# Substitutions in a minibinder against CheY

The surface of the chemotaxis protein CheY covered by this binder centred on a helix with exposed hydrophobic side chains and acidic residues near either end. A proline-containing loop lay on one side, and a strand edge and another helix on the other.

Target sequence: MRILLVEDDPILALIAACALEEEGHQIVGPAYDDQQALALVESQGADIALVDINLAGHDEGVSLVRNLRQRHGIASVFVSGQPEAARKNADVALGLLRKPYEPSDLARCVDVAQAILEGGAPLPTPLPATLEIFSSGYINDPKGAGT

Starting binder, 67 residues: MNLRYLNYLGLSKEEYKKMLYKKMLKTNKQRIEAGLPPLSKEDFKDIMDKFEEYWKEYEEEKRREQQ

The binder's second helix crossed this surface, flanked by its first and third. In each round, a script made substitutions in the best design so far. All structures and binding outcomes were computed, not measured.

## Round 1: Tyr8 to Arg, Gln30 to Glu

Binder Tyr8 touched target Ile15, Ala19 and Pro103, while binder Gln30 hydrogen-bonded to the target backbone at Ile27 and Gly29. For predicted binding, the pair of substitutions was very harmful. The binder shifted, Arg8 formed a salt bridge with target Glu22, and Glu30 lost both backbone bonds. Glutamate lacks glutamine's hydrogen-bond donor, which may explain part of the loss.

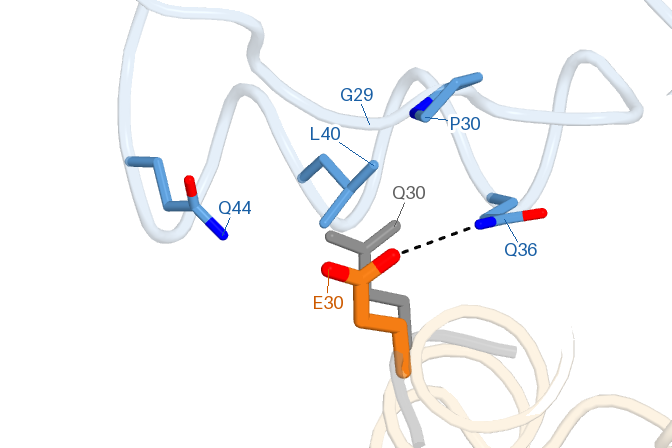
Gln30 to Glu near target Gly29, Leu40 and Gln44, with the old binder overlaid on the new pose (old side chain gray, new orange, target blue). These views use one predicted model apiece and draw its polar contacts as dashes; the description keeps to bonds found in a majority of the models.

## Round 2: Lys23 to Arg

Binder Lys23 touched target Cys18 and formed a salt bridge with target Glu21. In the model, arginine made the binder no more or less sticky. It kept both interactions and reached target Leu14, Ala17, Ile27 and the Gly29 backbone, but these extra contacts brought no evident advantage.

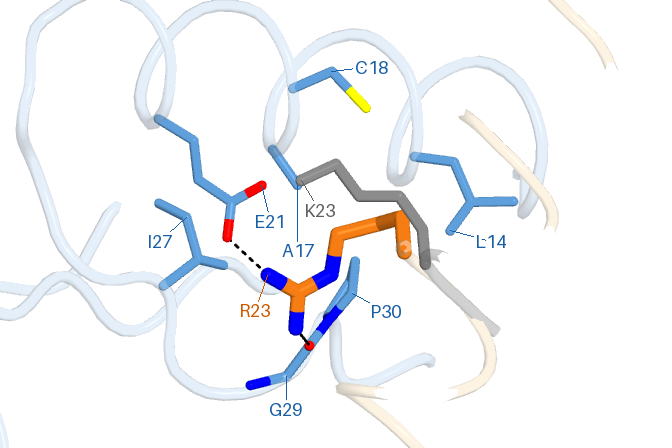
Lys23 to Arg beside target Cys18, Glu21 and Gly29.

## Round 3: Gln30 to Asn, Arg31 to Leu

Binder Gln30 bonded to the target's strand edge, and Arg31 to target Gln36. The variant seemed, by prediction, to bind less strongly than the best design so far. Leu31 touched Gln36 without a hydrogen bond, and binder Thr27 and Glu33 also lost bonds. Asn30 only grazed the target, suggesting that its amide fell short of the backbone.

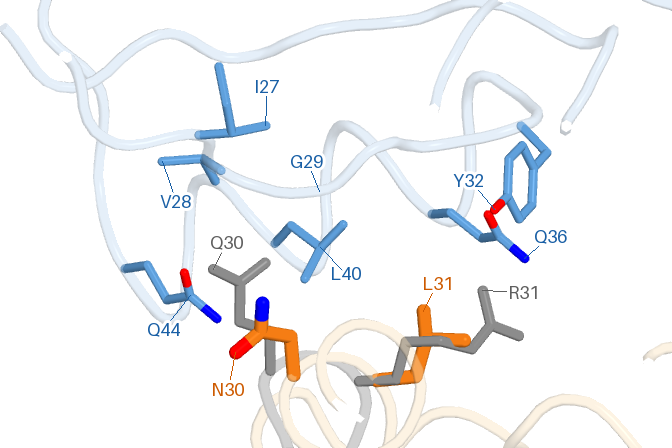
Gln30 to Asn and Arg31 to Leu near target Ile27, Gly29 and Gln36.

## Round 4: Tyr8 to Ala, Ile47 to Lys

Binder Tyr8 lay against the target's central helix and Pro103, and Ile47 against target Pro10. This binder was predicted to underperform the best design so far. Ala8 made no lasting contact, while Lys47 touched target Pro10 and Tyr32. Binder Lys50 and Tyr54 lost some packing, so a disturbed third helix may have contributed.

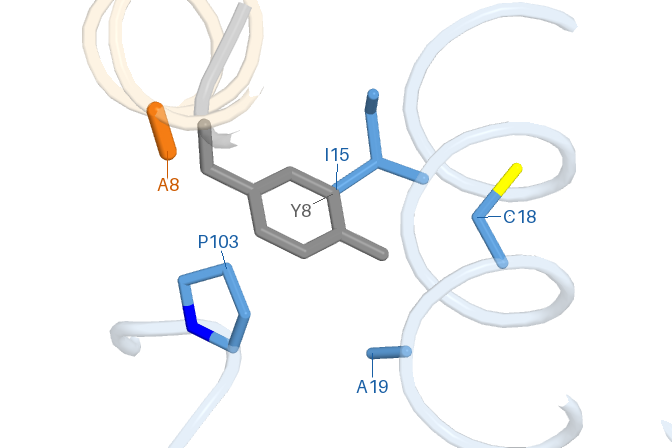
Tyr8 to Ala beside target Ile15, Ala19 and Pro103.

## Round 5: Leu20 to Gln, Ile47 to Gly

Binder Leu20 rested on target Leu14, and Ile47 on target Pro10. The computed outcome was strongly negative for binding. Gln20 scarcely met the target, and Gly47 had no stable contact. Both substitutions removed hydrophobic packing, a likely cost, and glycine may also have loosened the third helix.

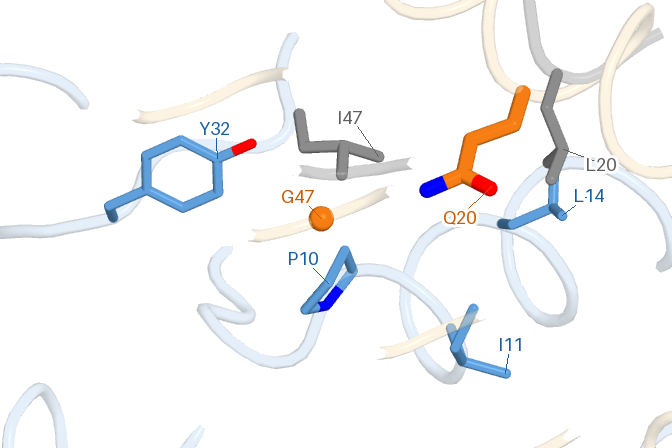
Leu20 to Gln and Ile47 to Gly near target Pro10, Ile11 and Leu14.

## Round 6: Tyr8 to His, Lys23 to His, Thr27 to Val

Binder Tyr8 bonded to the backbone of target Ala19 and Thr27 to that of target Gly29, while Lys23 paired with target Glu21. Modelled binding persisted essentially unchanged. His8 touched target Pro103, His23 met target Leu14 and Pro30, and Val27 also reached Pro30. New packing may have offset the lost polar interactions.

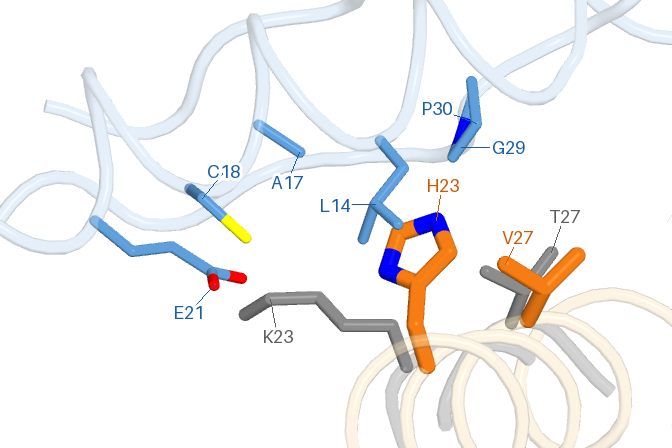
Lys23 to His and Thr27 to Val near target Leu14, Glu21 and Pro30.

## Round 7: Tyr8 to Ser, Lys23 to Met

Binder Tyr8 spanned target Ile15, Ala19 and Pro103, and Lys23 met target Cys18 and Glu21. For predicted binding, replacing them was inconsequential. Ser8 retained Pro103, and Met23 lay along target Leu14, Ala17, Cys18 and Glu21. Apparently neither the aromatic ring nor this salt bridge was indispensable.

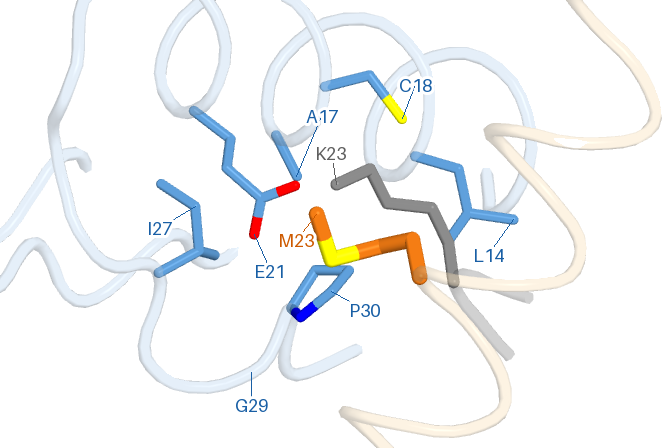
Lys23 to Met beside target Leu14, Ala17, Cys18 and Glu21.

## Round 8: Leu6 to Asp, Arg31 to Glu, Tyr54 to Leu

Binder Leu6 touched target Ile15, and Arg31 bonded to target Gln36. Binder Tyr54 bonded to target Asp9 and covered target Ile11 and Leu12. The substitutions left the modelled binder far less sticky. It could not be placed reliably, so no contacts explain the result. Adding negative charge against a hydrophobic, partly acidic surface and removing the tyrosine were both plausible causes.

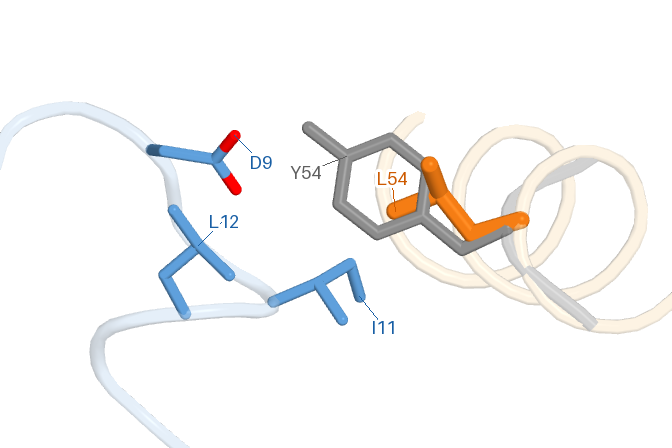
Tyr54 to Leu near target Asp9, Ile11 and Leu12, with the variant overlaid on the earlier pose.

## Round 9: Asn2 to Met, Leu6 to Phe, Tyr8 to Glu

Binder Asn2 grazed target Pro100 and Tyr101, while Leu6 and Tyr8 shared target Ile15. The variant appeared in the prediction to bind more strongly, and it replaced the starting binder as the best design so far.

Met2 made no lasting contact, and Phe6 covered target Ile11 and Ile15. Glu8 hydrogen-bonded to the side chain and backbone of target Ser104, despite the like charge of target Glu102 nearby. Binder Arg4 also gained a salt bridge with target Asp105. A carboxylate suits the start of a helix, where Ser104 sat, and may have helped, although no substitution was tested alone.

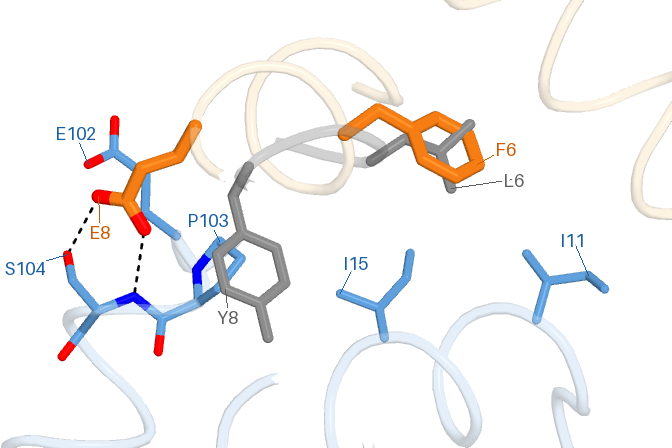
Tyr8 to Glu and Leu6 to Phe near target Ile11, Ile15 and Ser104, with the old binder overlaid on the new pose.

## Round 10: Glu8 to Thr, Tyr16 to Phe, Ala34 to Val

Binder Glu8 bonded to target Ser104, Tyr16 skimmed target Leu14, and Ala34 sat against target Ala39 and Leu40. This binder was predicted to fall far short of the best design so far. Thr8 touched only target Pro103, Phe16 remained peripheral, and Val34 kept only Ala39. Losing the Ser104 bonds may have mattered, as may a poor fit of branched valine in the helix.

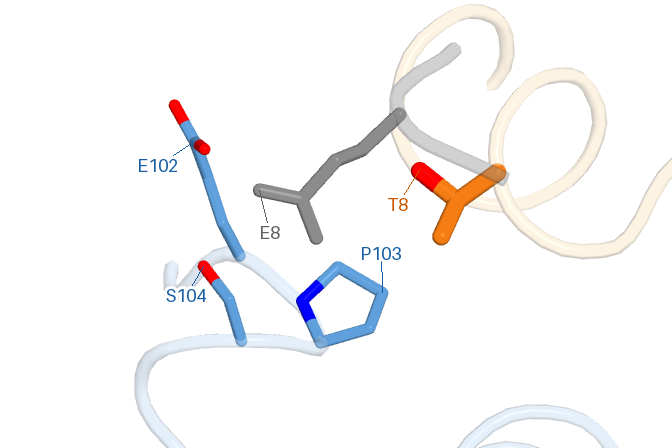
Glu8 to Thr beside target Glu102, Pro103 and Ser104.

## Round 11: Leu9 to Met

Leu9, in a binder loop, touched target Pro103. The computed effect on binding was flat. Methionine made the same contact, suggesting that either hydrophobic side chain served.

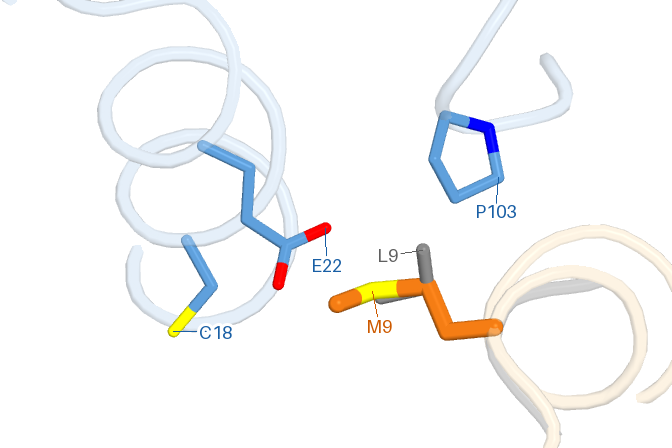
Leu9 to Met near target Cys18, Glu22 and Pro103.

## Round 12: Lys23 to Arg, Met24 to Leu

Binder Lys23 now touched target Leu14, Ala17 and Ile27 and paired with Glu21, whereas binder Met24 had no consistent partner. Binding was expected to remain about the same. Arg23 added a bond to the target's Gly29 backbone, and Leu24 reached Leu14. Binder Phe6 and Leu20 lost target Ile11, perhaps cancelling any gain.

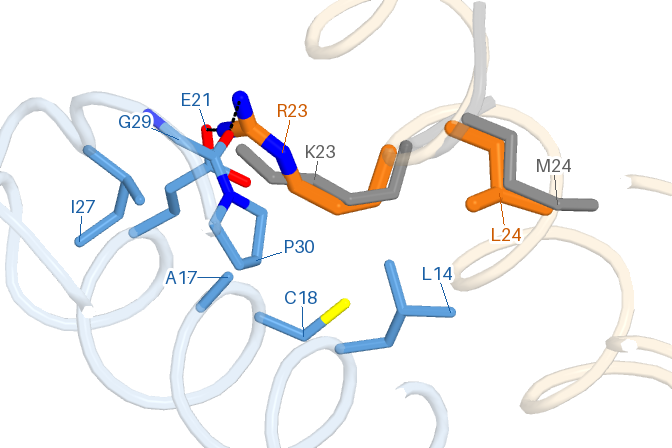
Lys23 to Arg and Met24 to Leu near target Leu14, Glu21 and Gly29.

## Round 13: Glu33 to Tyr, Leu36 to Lys

Binder Glu33 bonded to target Gln44, and Leu36, in the following binder loop, covered target Gln36, Ala39 and Leu40. The substitutions were severely harmful to predicted binding. No dependable bound arrangement emerged from which to read contacts. Lysine may have been ill suited to the largely nonpolar patch, although the bulky tyrosine could also have interfered.

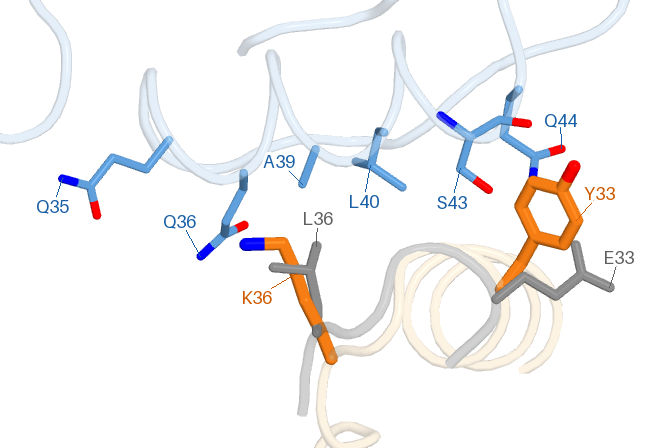
Leu36 to Lys and Glu33 to Tyr near target Ala39, Leu40 and Gln44, with the variant overlaid on the earlier pose.

## Round 14: Met24 to Leu

Met24, on the binder's second helix, had no persistent target contact. Leucine alone left the modelled binder about as sticky as before. It reached target Leu14 while binder Leu20 lost target Ile11 and binder Arg4 lost target Asp105, possibly an even trade.

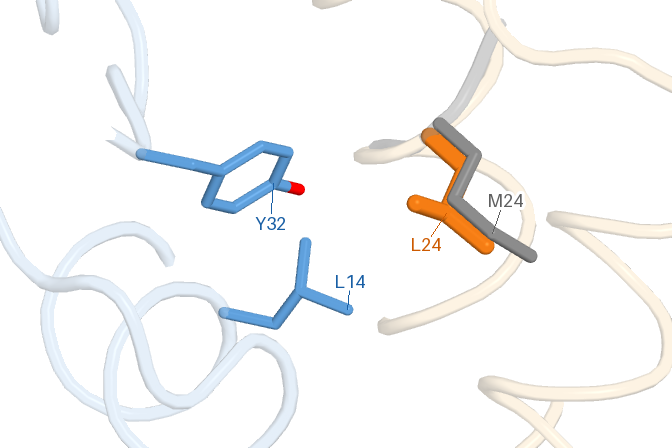
Met24 to Leu near target Leu14 and Tyr32.

## Round 15: Leu20 to Phe

Binder Leu20 lay against target Ile11 and Leu14. The variant was predicted to bind more strongly than the best design so far and was carried forward. Phe20 spanned target Leu14, Ile15 and Cys18, and binder Lys23 and Met24 gained packing, although binder Phe6 lost Ile11. The larger ring probably covered the target's hydrophobic helix more fully, consistent with the loss in the round that placed polar glutamine here.

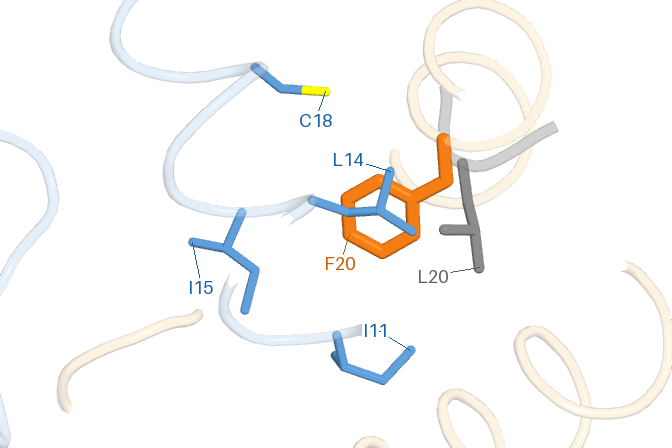
Leu20 to Phe beside target Ile11, Leu14, Ile15 and Cys18.

## Round 16: Glu33 to Ala

Binder Glu33 hydrogen-bonded to target Gln44. With alanine, the binder matched the best design so far in predicted binding. Ala33 only brushed target Ser43 and Gln44, so the lost bond probably contributed little.

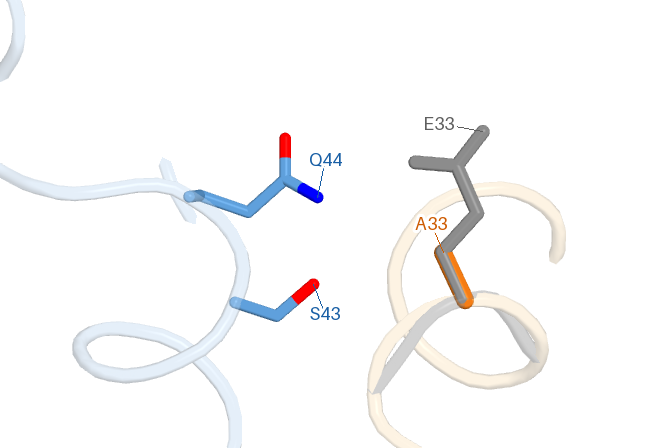
Glu33 to Ala beside target Ser43 and Gln44.

## Round 17: Arg4 to Pro, Lys23 to Arg

Binder Arg4 touched target Pro100 and formed salt bridges with target Glu102 and Asp105. Binder Lys23 lay along the target's central helix, paired with its Glu21 and bonded to its backbone at Ile27 and Gly29. The computed outcome was positive for binding, and both substitutions were kept.

Pro4 retained only Pro100, while Arg23 kept lysine's contacts apart from the Ile27 hydrogen bond, so the contacts did not explain the gain. Proline may have stiffened the start of the binder's first helix. Arg23 had made little difference earlier, but it was never tested alone alongside Phe20, leaving the credit unresolved.

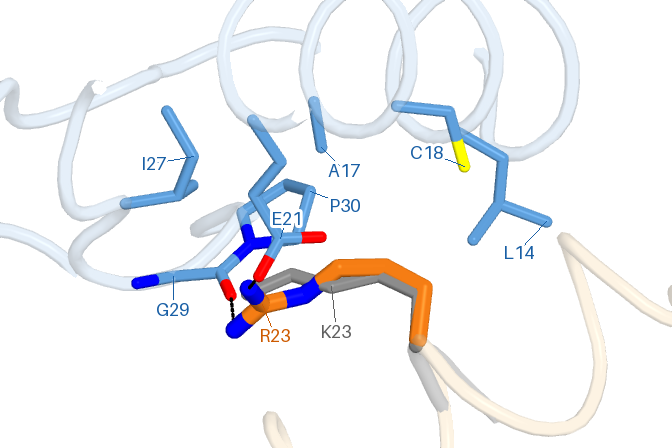
Lys23 to Arg near target Glu21, Ile27 and Gly29.

## What the predictions favored at this surface

The best design overall came from round 17 and was predicted to bind far better than the start, with a confidently modelled interface. It carried Asn2 to Met, Arg4 to Pro, Leu6 to Phe, Tyr8 to Glu, Leu20 to Phe and Lys23 to Arg.

Final sequence: MMLPYFNELGLSKEEYKKMFYKRMLKTNKQRIEAGLPPLSKEDFKDIMDKFEEYWKEYEEEKRREQQ

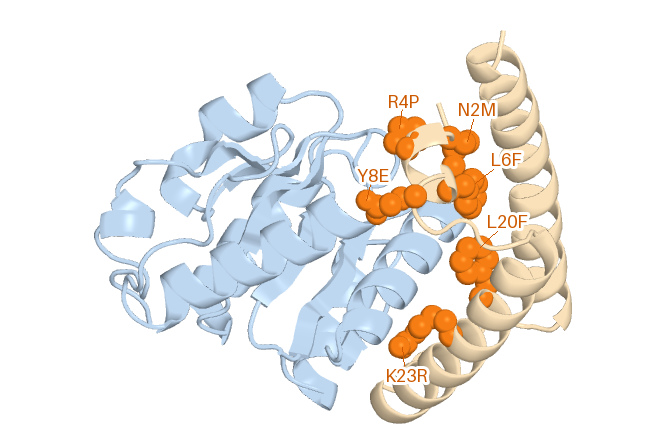
The final complex, with the target pale blue, the binder pale orange and side chains that differ from the start as orange spheres.

The predictions favored hydrophobic cover over the target's central helix, from Pro10 to Cys18. Binder Phe20 had the clearest support, as the only improvement made by a single substitution. Binder Tyr5, Phe6, Met19, Met24, Ile47, Phe51 and Tyr54 completed that cover, while Ala34 and Leu36 met target Ala39 and Leu40.

Around this packing, the favored design used polar groups of suitable reach: glutamine at binder position 30 for the target's strand edge, glutamate at 8 for target Ser104, and Lys50 and Tyr54 for target Asp9. Binder position 23 accepted lysine or arginine and, alongside other substitutions, histidine or methionine. Positions 9 and 24 took leucine or methionine, and 33 tolerated alanine.

The predictions disfavored shortening or charging binder Gln30, exchanging Glu8 for threonine, enlarging Ala34, replacing Arg31 or Tyr54, and giving up hydrophobic side chains at binder positions 6, 20, 36 and 47. Each of these changes was tested only in combination, so each is a risk to avoid whose individual cost remains unknown.